Mutating a minibinder against a Rhodothermales CRM domain protein

The target is a CRM domain-containing protein from Rhodothermales.

Target sequence: MALTSKQRAHLRKLAHPLKPVLHLGKEGATVPTVRALRQAFNTRELAKVRVHDGGELGPREAAEALAAQVENTVVVSVAGRSAVLYRPDPDAPQIKLPQSKQA

Starting binder sequence: MSRRRRRRREEREAIERFVRNGIPILLRALERKGERRPTPEEVEGYREELRRRLREAVEAERRAGEREAPELGVNGFAILARLVREIAERLRRQ

Backbone model:
């Protein structure tokens, strides 16, 4: 799933007031952490995650590795110790994205 | 119609997806650490090693009684992070 810059900006704005649903420690996306993220996506399509800085992977890489373990999940943004992940509902996407490549 | 055969295929596909996504992550992590850019041959070696470690972890989880694993049921993040560390240490010794 590829997001345009406009779509990323839209999602980032929607995510701004969110509180983190979990913290990704130095041990990264453990099985319980991945399970917790999946559970968070049962009630939302956009989730904020706190990312620990100081592991082998930097904050962006850590967020991407976490997202890679959950289907249809992408990293929208990474700023400091905060990452925004997006997983649209496959049956009924609720967040309306701006159209890409508007003619 | 074999459920074991289908599960093994899905498992292999999950491993390949993580390897595909994980190699760019590994390369960016090495770059952030200041390491030189690996050659294409080295990258292919890293890909094979990541795949091998993931397969071993999945097999160990199966031995522990994990019956259903439609997605990657192991800590791929930790495997990737450890591989990055070991590669960086090796490169510094050259």

The structures and binding effects described here, however plausible, are computed predictions and have not been measured.

Within the binder, the G73E/A78F change is predicted to decrease affinity for the target. In the binder's loop, G73 only grazes target V31, whereas E73 rests against it and forms salt bridges with target R35 and R38. In helix 3, A78 brushes target E27, but F78 finds no lasting partner. The bulky ring may cost more than the salt bridges earn, though the mutations are not tested separately. The starting design remains the running best.

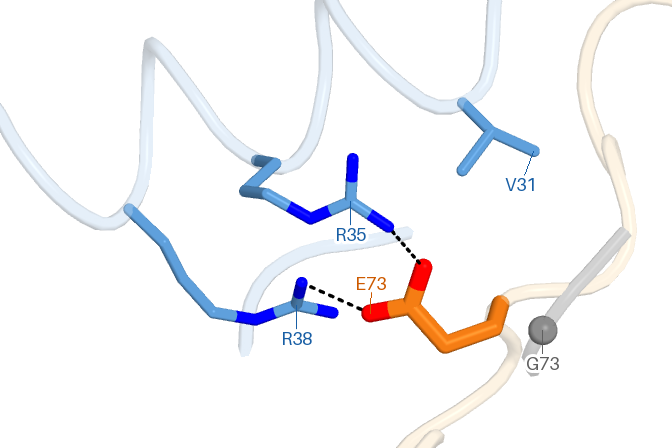
G73E beside target V31, R35 and R38, with the old side chain in gray, the new one in orange and target residues in blue. These views use one predicted model apiece and draw its polar contacts as dashes; the text follows the consensus of the predictions, so the two can differ.

The next candidate, A81H, is predicted to enhance binding. In helix 3, alanine lies against target E56 and L57. Histidine lies against G55 and E56 and hydrogen bonds to the E56 backbone, while binder N75 gains a bond to the backbone of target A29. A ring that both packs and hydrogen bonds plausibly suits the exposed backbone of this target loop. A81H joins the running best.

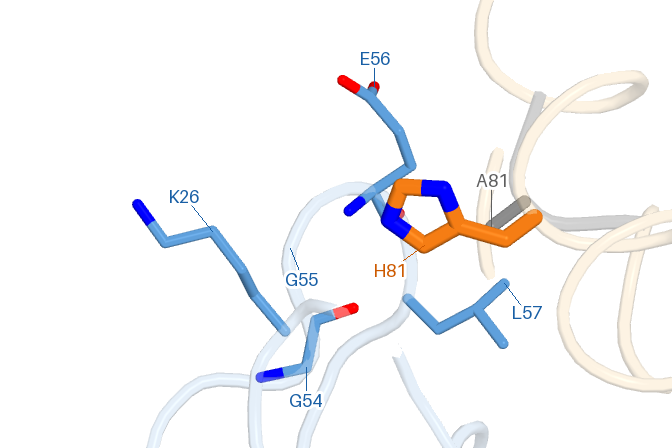
A81H with target K26, G54, G55, E56 and L57.

The K33Q variant's predicted engagement with the target remains about steady. In helix 1, a salt bridge to target E56 gives way to hydrogen bonds with that residue's side chain and backbone. The two arrangements appear to be of similar worth, and K33 stays.

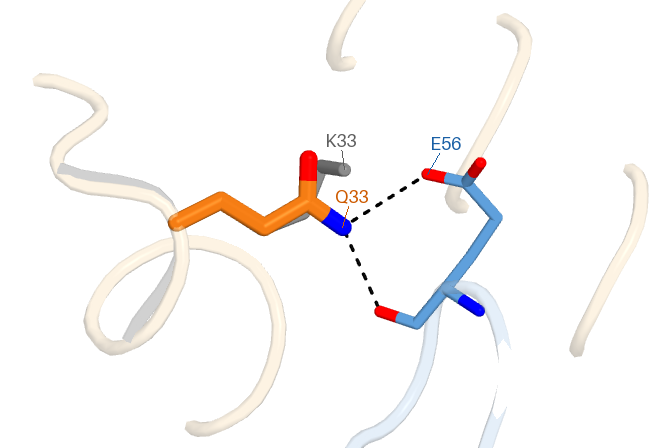
K33Q with target E56.

The N75R change sharply decreases the binder's predicted affinity. The loop asparagine hydrogen bonds to the backbone of target A29, but with arginine the binder has no reliable placement on the target. A long, positive side chain may fit poorly where a short polar one meets the backbone. N75 stays.

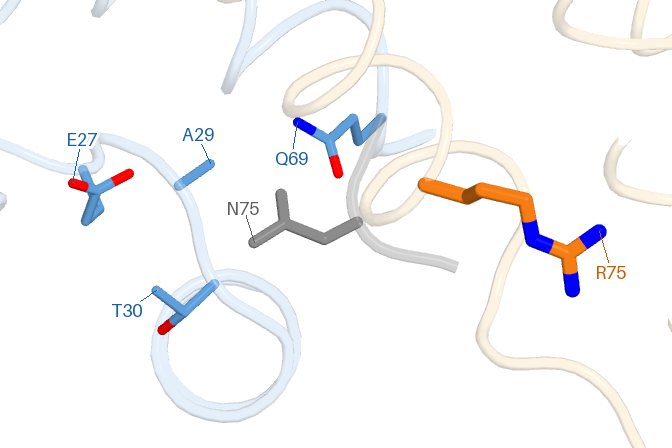
N75R with target E27, A29, T30 and Q69.

For R17K/H81E, the prediction is reduced binding. In helix 1, R17 lies against target E71, whereas K17 hydrogen bonds to the backbone of target V70. E81 keeps histidine's contacts with target E56 but loses G55. An acid next to E56 may be unfavorable, although the lysine could share the blame. Neither mutation is kept.

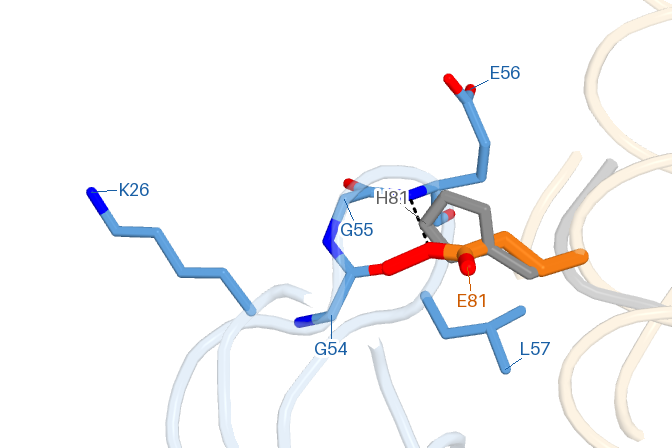
H81E with target K26, G54, G55, E56 and L57.

The R32M variant's engagement with the target is expected to fade severely. In helix 1, arginine rests on target G58, and the methionine variant yields no dependable bound structure. With target E56 and E61 nearby, the loss of positive charge is a plausible cause. R32 stays.

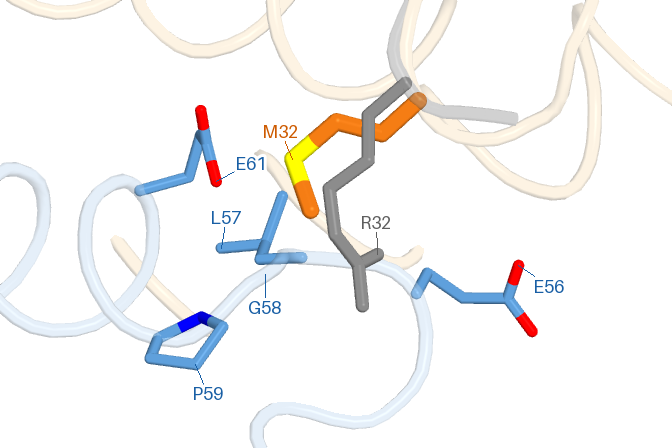
R32M, laid onto the earlier design's pose, with target E56, L57, G58, P59 and E61.

At the same position, the R32K change leaves predicted affinity essentially unaltered. Lysine trades the contact with target G58 for packing and a salt bridge with target E61. Together with the methionine result, this suggests that charge matters here more than exact shape. The running best keeps its arginine.

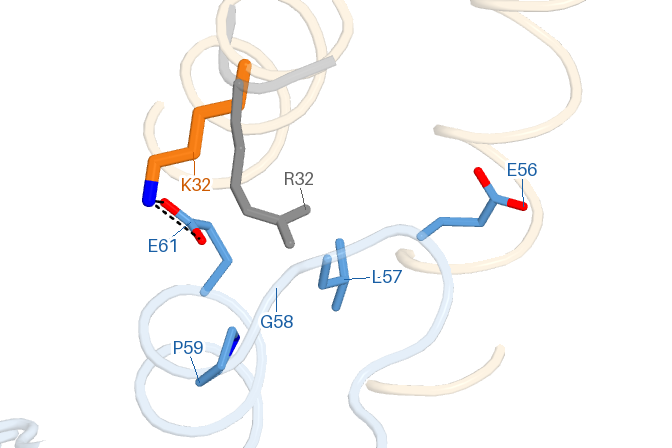
R32K with target E56, L57, G58, P59 and E61.

Candidate G76S/H81I is predicted to reduce binding. In helix 3, the G76 backbone hydrogen bonds to target Q69, whereas S76 merely leans on it. I81 touches target E56 and L57, but its side chain cannot hydrogen bond as histidine does. Binder N75 also loses its bond to target A29. These losses may outweigh a new salt bridge from binder R85 to target E56, and both mutations are dropped.

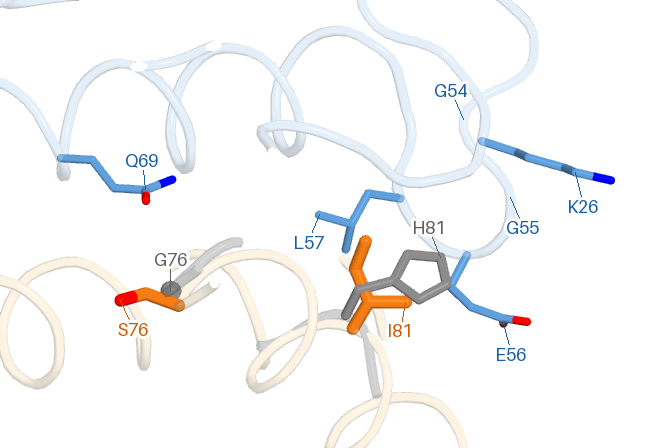
G76S/H81I with target K26, G54, G55, E56, L57 and Q69.

The G76Q/F77S variant's computed engagement with the target intensifies. Q76 replaces glycine's backbone bond with packing and a hydrogen bond to target Q69. F77 spreads across target G28, A29, L57, A62 and A65, while the much smaller S77 touches G28 and hydrogen bonds to Q69. Binder H81 shifts its backbone bond from target E56 to K26 and now touches E27. Polar pairing and a resettled helix may repay the lost hydrophobic contact, but neither mutation can be credited alone. Both enter the running best.

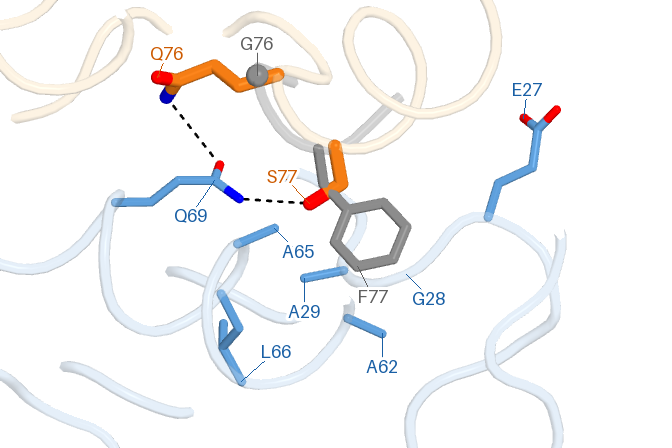
G76Q/F77S with target E27, G28, A29, A62, A65, L66 and Q69.

Within the binder, the N75D change increases predicted affinity. By now N75 only skims target A29, T30 and V31. Aspartate settles against T30 and hydrogen bonds to the V31 backbone, as a short carboxylate is well suited to do with an exposed amide NH. Target E27 also gains packing from binder A78 and a salt bridge from binder R82. N75D is carried forward.

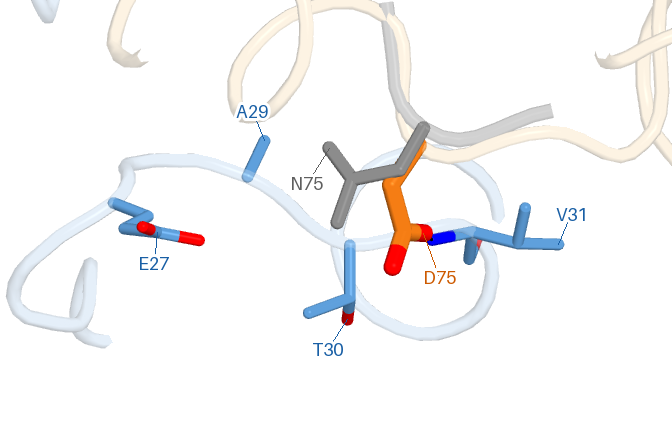
N75D with target E27, A29, T30 and V31.

For E71D, the prediction is enhanced binding. The glutamate in the binder's loop hardly reaches target R38, whereas aspartate forms salt bridges with both R35 and R38. Since the charge is unchanged, the shorter side chain presumably positions it better. E71D joins the running best.

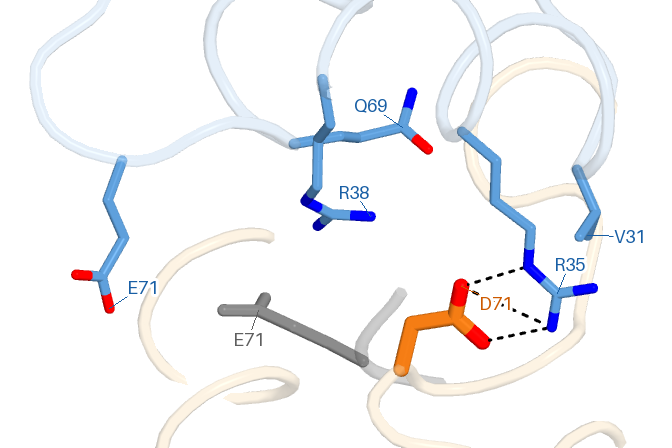
E71D with target V31, R35, R38, Q69 and E71.

The R85K variant's engagement with the target is expected to hold roughly steady. Either residue in helix 3 rests against target E56. Elsewhere, binder R82 gains packing on target E27, and binder R28 loses its salt bridge to target E64. The two basic residues seem interchangeable here, and R85 stays.

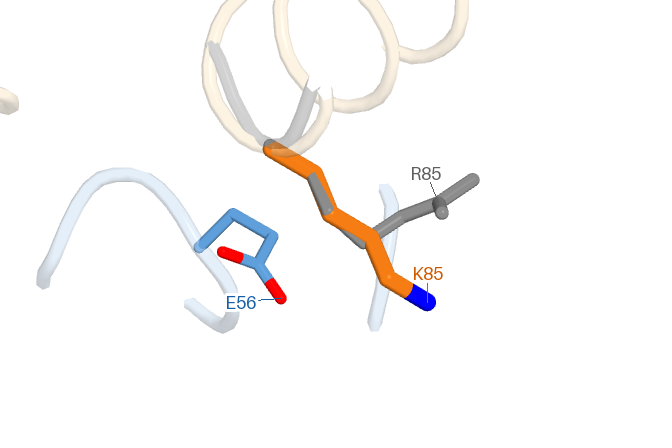
R85K with target E56.

The F18V change decreases the binder's predicted affinity. From helix 1, phenylalanine covers target A68 and Q69, while valine makes no persistent contact. Binder K33 and H81 also lose contacts with target E56 and G54, respectively. Valine is probably too short to reach the target helix, and F18 is retained.

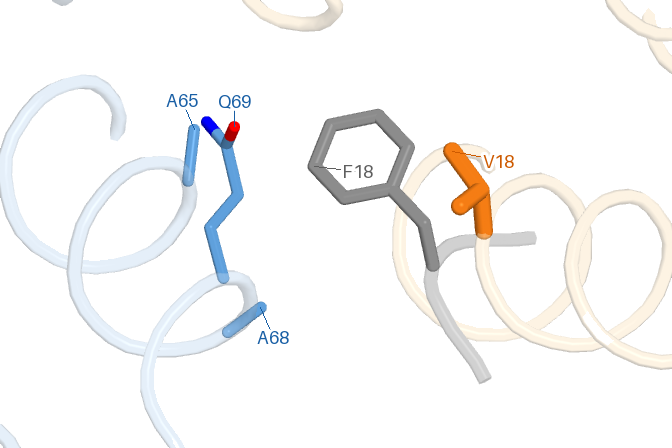
F18V with target A65, A68 and Q69.

Candidate R28G/D71N is predicted to reduce binding greatly. In helix 1, R28 forms salt bridges with target E61 and E64, whereas glycine scarcely touches E61. Neutral N71 gives up the salt bridges to target R35 and R38. Charge pairing thus disappears at separate sites, and glycine may also destabilize the helix. The share due to each mutation is unknown, and neither is kept.

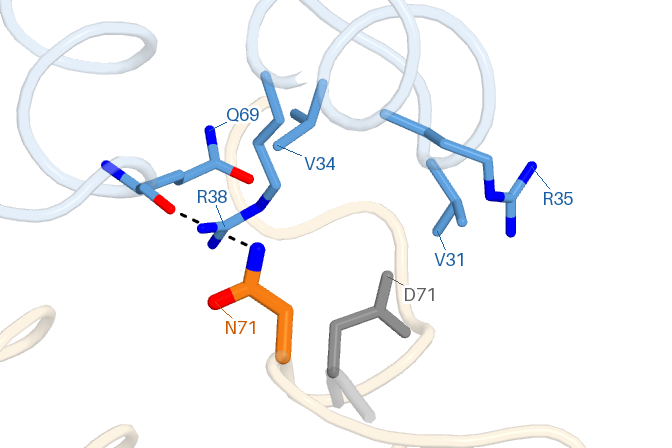
D71N with target V31, V34, R35, R38 and Q69.

The Q76E variant's modelled engagement with the target fades markedly. Both side chains lie against target Q69, so the local contact does not explain the result. Farther away, binder A29 and L80 lose target L57, and binder H81 loses its bond to target G54. The added negative charge may disturb how the binder sits. Q76 stays.

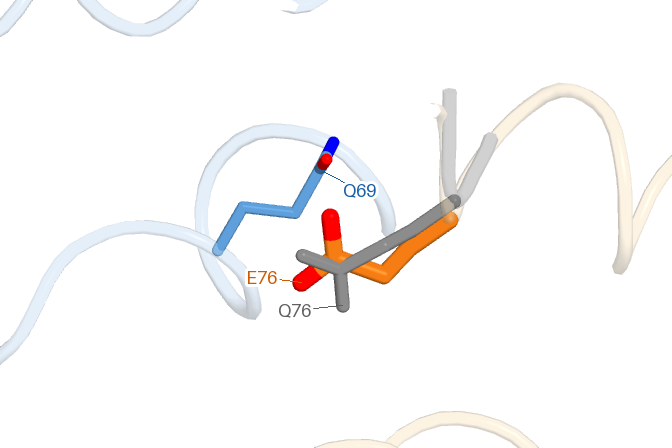
Q76E with target Q69.

Within the binder, the R17N/H81L change is predicted to decrease affinity. R17 barely meets target E71, while N17 hydrogen bonds to the backbone of target A68. Leucine keeps the packing on target E56 and L57 but lacks histidine's bonds to the backbones of target E27 and G54. Packing by binder R28, A29 and K33 is lost too. This again suggests value in the histidine, although its replacements all come with a second mutation. The running best stands.

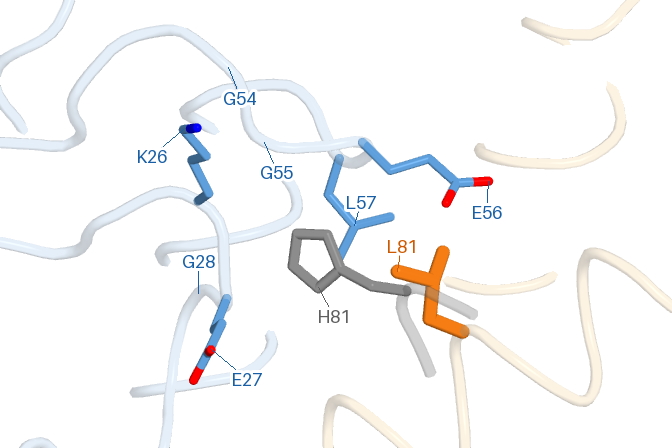
H81L with target K26, E27, G28, G54, G55, E56 and L57.

The best design overall carries E71D/N75D/G76Q/F77S/A81H. It is predicted to bind far better than the starting design, with a confidently modelled interface.

Final binder sequence: MSRRRRRRREEREAIERFVRNGIPILLRALERKGERRPTPEEVEGYREELRRRLREAVEAERRAGEREAPDLGVDQSAILHRLVREIAERLRRQ

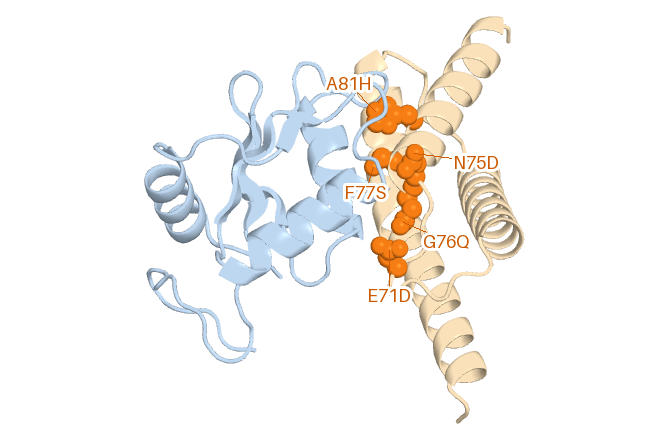
The final complex, with the target in pale blue, the binder in pale orange and side chains that differ from the start as orange spheres.

Against this target, the predictions favor short acids in the binder's loop: D71 facing target R35 and R38, and D75 at the backbone of target V31. In helix 3, they favor the neutral polar pair Q76 and S77 at target Q69, and a histidine at 81 that packs and hydrogen bonds along the target's E27 and G54 loops. In helix 1, they favor a large hydrophobic residue at 18 over target A68 and Q69, and basic residues at 28 and 32 near the acidic patch of target E56, E61 and E64. Binder position 33 tolerates lysine or glutamine, and 85 either arginine or lysine.

The predictions argue most clearly against arginine at binder position 75, glutamate at 76, methionine at 32 and valine at 18. On the evidence of paired mutations, they also discourage acidic or aliphatic replacements for H81, and removing the charges at 28 and 71 together.